Mutations in a nanobody designed against a plant histidine-containing phosphotransfer protein

The target, a histidine-containing phosphotransfer protein from Mesangiospermae: MEYSNLRHRAADMRKSLFDQGYLDEQFYQLEELQDEVSPNFVEEVVTLFFRDSARLISNIEQTLDKCPQDFVKLDAYVHQLKDSSSSIGASRVKNACTLCREYCDEKNLEGCLKLFHKLKREHAVLRQKLGSYFQLLRQVGPMEIATRPSM

The starting binder, a 126-residue nanobody (VHH): QVQLVESGGGLVQAGDSLRLSCAASGRGFRYYTIGWFRQALGKEREFVAVIRAFGGRTYYTDSVKGRFTISRDNAKNTVYLQMNSLKPEDTAVYYCARLFFHDGLEHVEPSDFAYWGQGTQVTVSS

Co-folded model of the target and the binder:
């Protein structure tokens, strides 16, 4: 209802995402590309990330279900997800990918499964938090985006 | 402001290989989907291949599957098209282009892309 209240909630939510390590400074670099010409750039990039990462997670699940000893294929998918996560500053997901890849290198299936479950959890939490954040930003409106300091 | 510059075209014989490059200027290259199109003399521009910003997913028109490979190097802001087993019917001006916003990669059209390069000529003699 009140723009002041919504703006504070959006700022608090963003700060929390950084403080809790869901996002790192690469997300800030992504935000700096958004401008009046591309006013939804960050949300569009994040949307594309979640579409692609959901596909990668599905591929990892299928590999673990059908070919659990194919560590080369597992590592390849997890590597792609790590790179994508790094690109948007999704540090918790990226870190889970890194640990999962270490277990793939050791050919430790139990470790891979454990870290894959952690990876899925971090991914789902991030998706929910960023979804809520963008929904709140849309309620605040374009004026709040335009008043954000630009360099 | 994105500028796309194609290079690597030339005259080759059927069966030869050629690698095209698409160098992009501007920030944010790693976040964009890049496609290759081609236009033979007297024909409309047609889709060849596309590579997504995330995950490296690729799609190819049927006539080039198994012969052409699209790849990207985000550190160099460059997309490549490796063309193997070239045929005379591959003769065309090859363009790279940046996608507006597109959640699917099948059956992409030139109207789905915002920015285009100047093109590089590929001629395959029999």

The site is largely helical. Target L30, L33, F41, V45, L48, F49 and I88 provide nonpolar surface, accompanied by polar Q26, S84 and S87 and charged E44, R51, D52 and R55. Initially, binder Y31 in CDR1 and F54 in CDR2 lie against the nonpolar residues, while CDR3 reaches target E44 and R51. Numbering is sequential along each chain and follows no antibody scheme. All structures and binding changes described here are computed predictions, not experimental observations. Each variant is built from and compared with the reference, the best design so far.

The R30D/D103S variant's engagement with the target is predicted to fade sharply. In the reference, binder R30 hydrogen-bonds to target S87, and binder D103 forms a salt bridge with target R51. The variant cannot be placed reliably, but aspartate may fall short of the first partner, and serine lacks the charge to pair with the second.

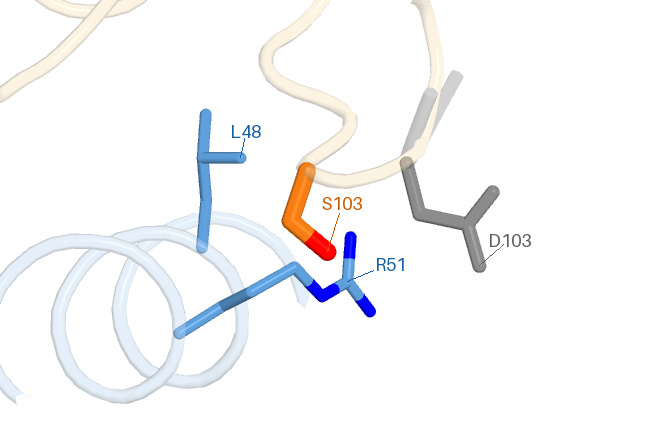
Binder D103S near target L48 and R51, with the variant overlaid on the reference pose, the old side chain gray, the new one orange and target residues blue. Dashes in these pictures mark polar contacts in a single prediction; some don't hold up in repeat predictions, and the text doesn't count them.

Introducing Y31L and A53F into the binder greatly lowers its predicted affinity, leaving no dependable binding mode. Binder Y31 rests against target L30, L33, F41, V45 and S87, and hydrogen-bonds to Q26 and the S87 backbone. Leucine lacks both its ring and its hydroxyl, while phenylalanine may crowd target L48, which binder A53 only grazes.

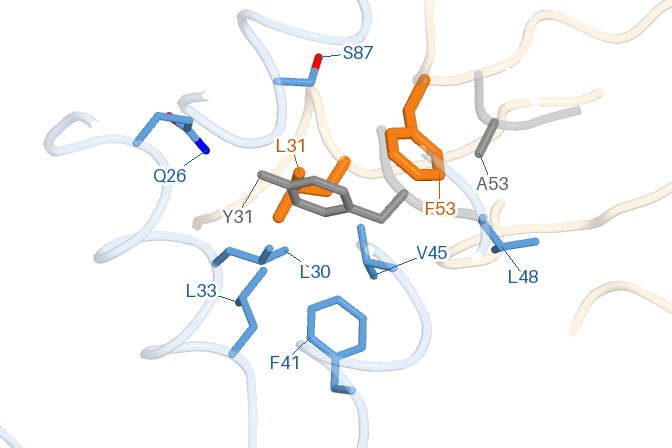
Binder Y31L and A53F among target Q26, L30, L33, F41, V45, L48 and S87.

Carrying D103G and L105I, the binder is expected to attach less firmly, and its placement is uncertain. Glycine removes the salt bridge to target R51 and may loosen CDR3. Binder L105 has no consistent target contact, so D103G is the likelier cause, although the two are not separated.

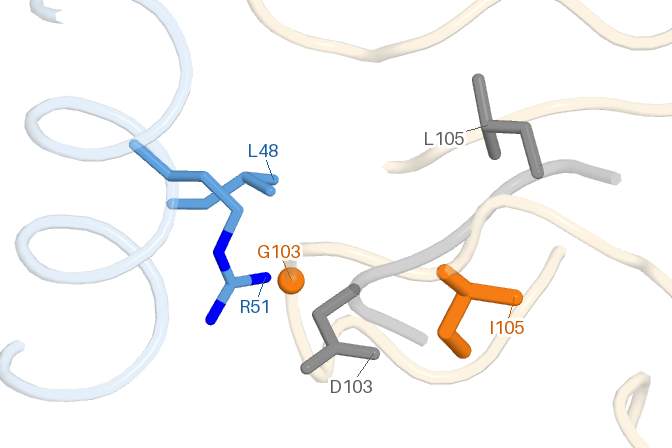
Binder D103G and L105I overlaid on the reference pose, with target L48 and R51.

The Y31R/D103R variant's modelled engagement fades steeply. No reliable complex emerges, but both mutations look chemically mismatched. One brings a charge to the nonpolar patch around target L30 and F41, and the other turns attraction to target R51 into probable repulsion. The starting design remains the reference.

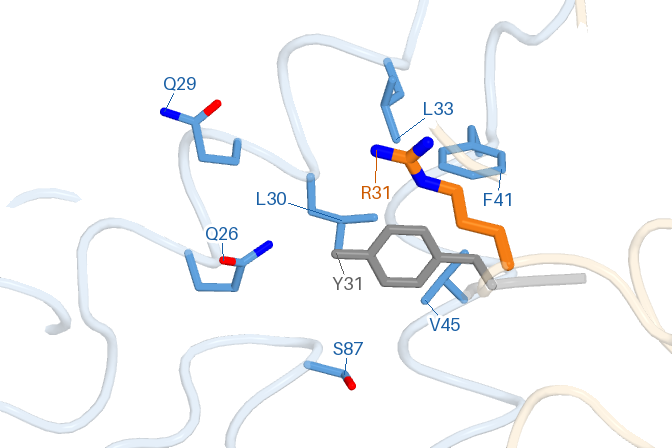
Binder Y31R overlaid on the reference pose, near target Q26, L30, L33, F41 and S87.

Introducing F100L and H102D into CDR3 greatly raises the binder's predicted affinity. Binder F100 has no stable contact, whereas L100 lightly brushes target V37, S38 and E44. Binder H102 skims target R51, whereas D102 settles against target L48. Hydrogen bonds appear from binder R98 to target S38 and from the binder D103 backbone to target R51, although binder R30 loses its bond to target S87 and binder F54 its contact with target I88. Smaller side chains and added negative charge near target R51 may seat the loop better. Both mutations enter the reference.

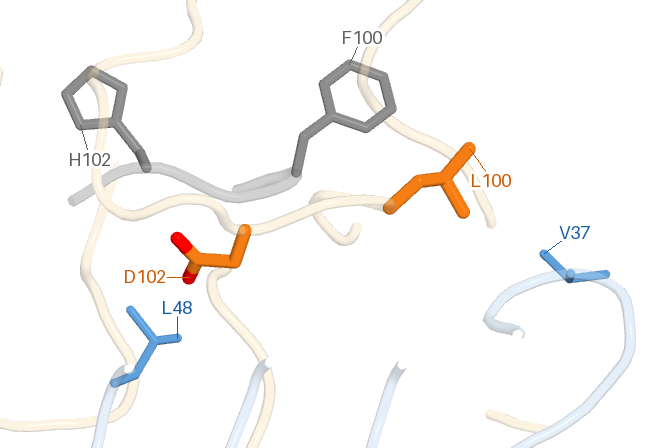
Binder F100L and H102D beside target V37 and L48.

Carrying A53P and F101G, the binder is predicted to attach more firmly. Binder P53 meets target L48, where alanine has no steady contact in the reference, while G101 gives up most of phenylalanine's contact with target E44. Binder F54 regains target I88, and binder R30 loses a hydrogen bond to target Q26. Proline may steady CDR2, and a ring beside an acidic residue may be dispensable. The pair is carried forward.

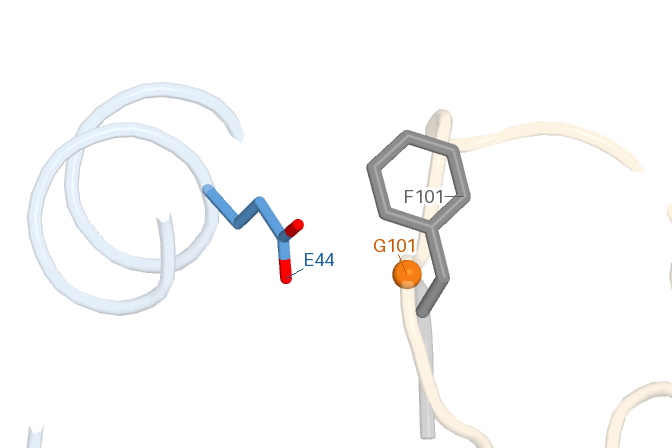
Binder F101G beside target E44.

The G28W/F54Y variant's engagement is expected to fade markedly, and its position on the target is unresolved. Binder F54 occupies a pocket formed by target V45, L48, F49, D52, S84 and I88, where an added hydroxyl may lack room or a partner. Alternatively, tryptophan may distort CDR1 at binder G28, which only brushes target L33.

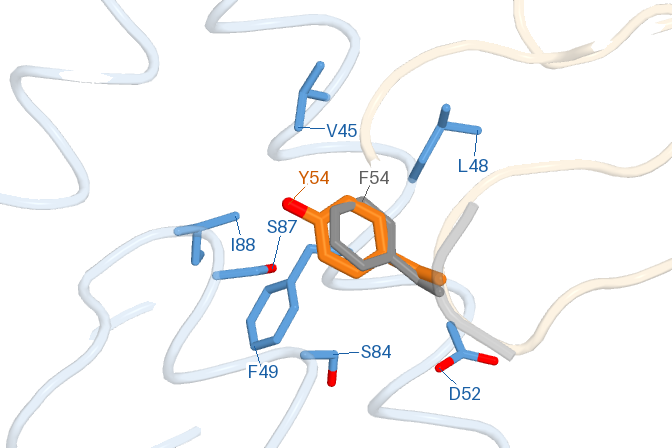
Binder F54Y overlaid on the reference pose, among target V45, L48, F49, S84 and I88.

Introducing G55S, V108P and A114D raises the binder's computed affinity. In the reference, binder G55 makes only slight contact with target D52 and R55. Serine hydrogen-bonds to target D52 through both backbone and side chain, and lies against target L56. Binder L100 now rests on target F41 and E44, binder D103 replaces D102 against target L48, and binder R98 loses its bond to target S38. A small hydroxyl donor suits a carboxylate, but binder positions 108 and 114, without steady contact before or after, could contribute by shaping CDR3. All three mutations join the reference.

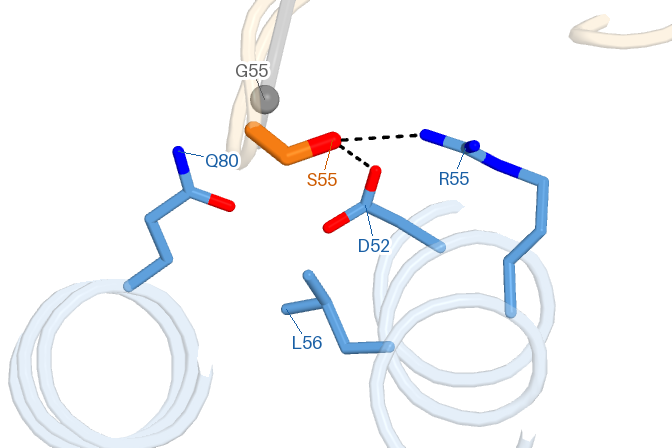
Binder G55S with target D52, R55, L56 and Q80.

Carrying R27F, Y31W and D103L, the binder is predicted to attach far less firmly, with no trustworthy orientation. Phenylalanine cannot offer the polar groups of binder R27, which hydrogen-bonds to target Q29. Tryptophan may be too bulky for tyrosine's place between target Q26 and F41, and leucine removes a negative charge beside target R51.

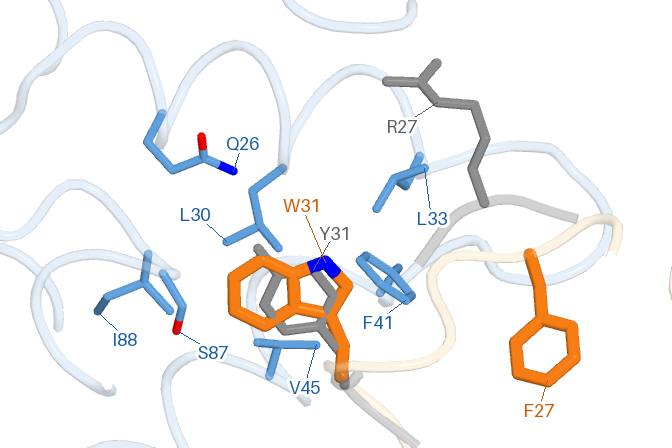
Binder Y31W and R27F overlaid on the reference pose, near target Q26, L30, L33, F41 and S87.

The F54W/G101D/D103L variant's computed engagement fades severely. Its geometry is uncertain, so several explanations remain open. Tryptophan may overfill the pocket at target V45 and F49, aspartate may be repelled by target E44, and leucine cannot complement the charge of target R51.

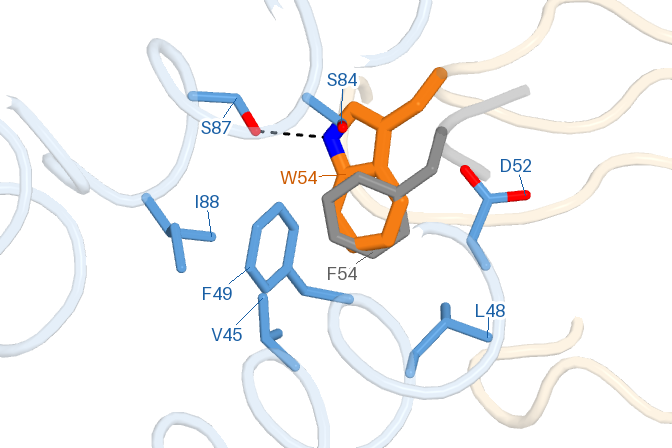
Binder F54W among target V45, L48, F49, D52, S84 and I88.

Introducing F54R and L100V greatly lowers predicted affinity and yields no well-defined complex. Arginine would bring a charge into the mostly nonpolar pocket that phenylalanine fills. Valine, being shorter, may also miss target F41 and E44, both of which binder L100 reaches.

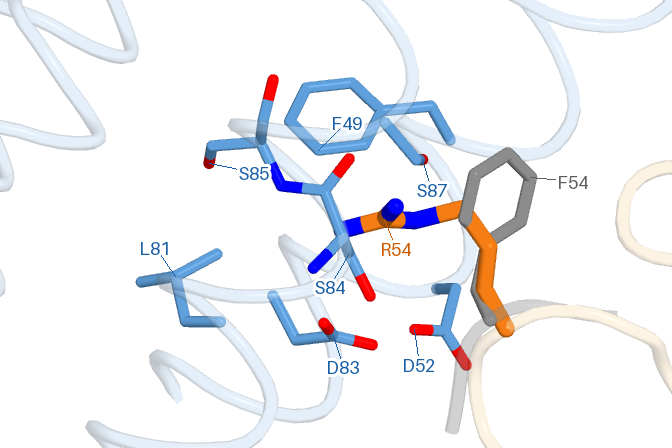
Binder F54R overlaid on the reference pose, near target F49, D52, D83, S84 and S87.

Carrying R30N and L100A, the binder is expected to attach much less firmly. Binder R30 lies against target S87, and binder L100 against target F41 and E44, but neither replacement keeps a consistent contact. Both side chains are probably too short to span the gap.

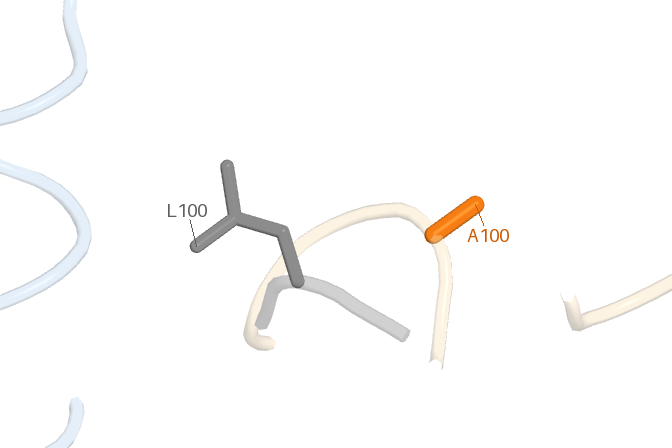
Binder L100A, with the reference overlaid on the variant's pose and no target residue near enough to draw.

The R57Q/L100I variant's engagement is predicted to fade substantially. Binder Q57 keeps the contact with target R55 while removing a close pairing of positive charges, which might seem helpful. Binder I100 retains target F41 but loses E44, and binder D103 leaves target L48. Isoleucine's branching near the backbone may shift CDR3, though these modest changes do not fully explain so large a decline.

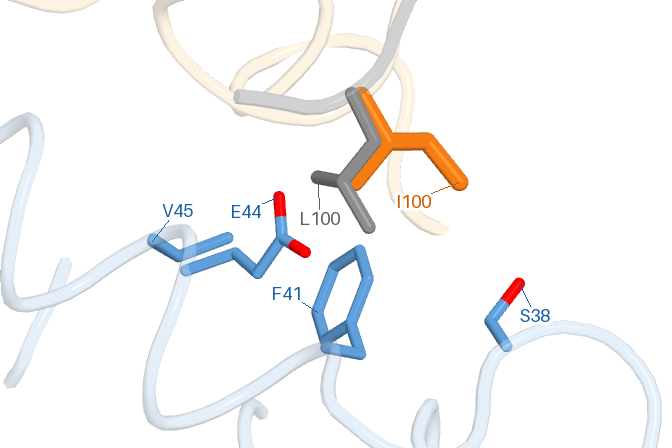
Binder L100I with target S38, F41, E44 and V45.

Introducing P53H and L100R sharply lowers the binder's modelled affinity. Histidine lies against target L48, which proline only grazes in this reference, but binder R100 finds no lasting contact, even with acidic target E44. Binder S55 loses target L56, and binder D103 loses target L48. Target R51 gains a hydrogen bond to the binder D102 backbone, but also a like-charged neighbor in binder R52. The lost packing and added repulsion plausibly outweigh the gains.

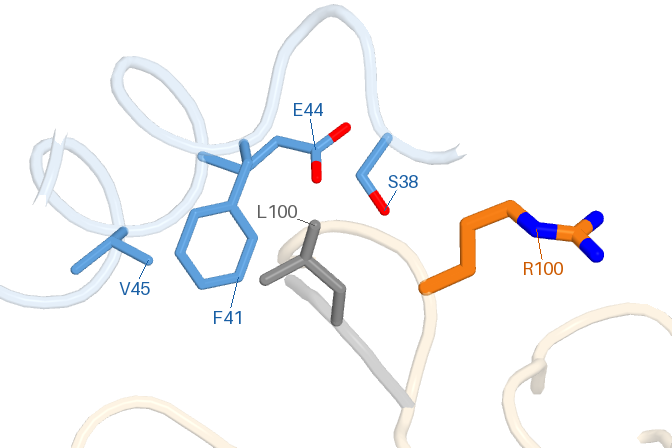
Binder L100R with target S38, F41, E44 and V45.

Carrying G28N, F54V and R57K, the binder is expected to attach far less firmly and cannot be positioned with confidence. Valine is nonpolar but probably leaves much of phenylalanine's pocket empty. Lysine preserves the positive charge beside target R55, and asparagine adds bulk near target L33; either could also contribute.

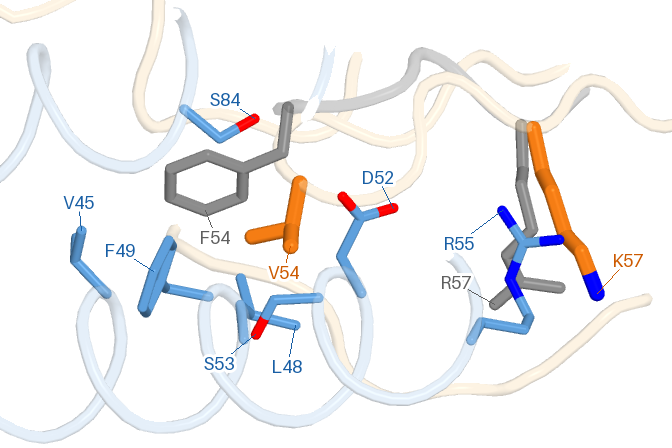
Binder F54V and R57K overlaid on the reference pose, near target V45, L48, F49, D52 and R55.

The F54K/G104Y variant's predicted engagement fades greatly, without a settled binding mode. Lysine offers no aromatic surface, and nearby target D52 may not compensate for burying its charge. Binder G104 has no regular target contact, but tyrosine there could alter the shape of CDR3. The reference is unchanged.

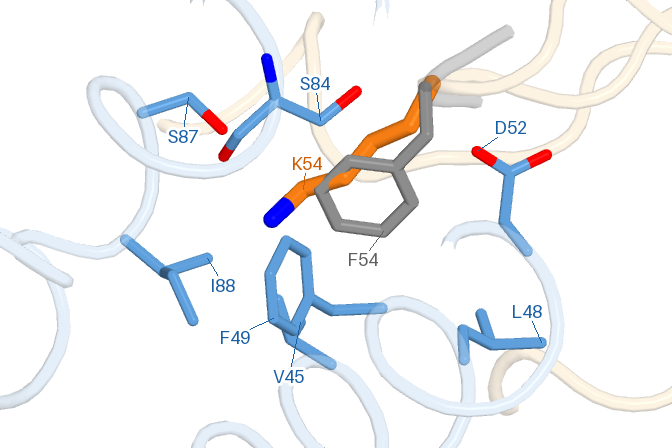
Binder F54K overlaid on the reference pose, among target V45, L48, F49, D52 and I88.

The best design overall combines A53P, G55S, F100L, F101G, H102D, V108P and A114D. It is predicted to bind far better than the starting nanobody, through a confidently modelled interface.

Its sequence: QVQLVESGGGLVQAGDSLRLSCAASGRGFRYYTIGWFRQALGKEREFVAVIRPFSGRTYYTDSVKGRFTISRDNAKNTVYLQMNSLKPEDTAVYYCARLLGDDGLEHPEPSDFDYWGQGTQVTVSS

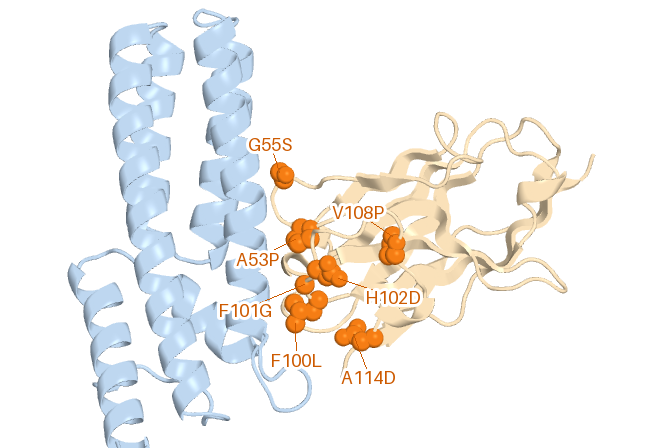
The final complex, with the target pale blue, the binder pale orange and side chains that differ from the start shown as orange spheres.

The predictions favor two aromatic anchors on the binder. Y31 covers target L30, L33, F41 and V45 while hydrogen-bonding to Q26 and the S87 backbone, and binder F54 fills the pocket around target V45, L48, F49 and I88. Around these, they favor leucine at binder position 100 against target F41 and E44, and a small hydrogen-bonding serine at binder position 55 facing target D52. Binder D103 lies beside target L48 and R51, while binder R27 and R30 reach target Q29 and S87, respectively. Compact residues at binder positions 53, 101 and 102 accompany the gains.

The predictions disfavor variants that resize or charge either anchor, shorten, rebranch or charge binder L100, or remove the acid at binder position 103. Because every variant carries several mutations, these preferences are inferred from recurring patterns and contacts, and none is established for a single mutation alone.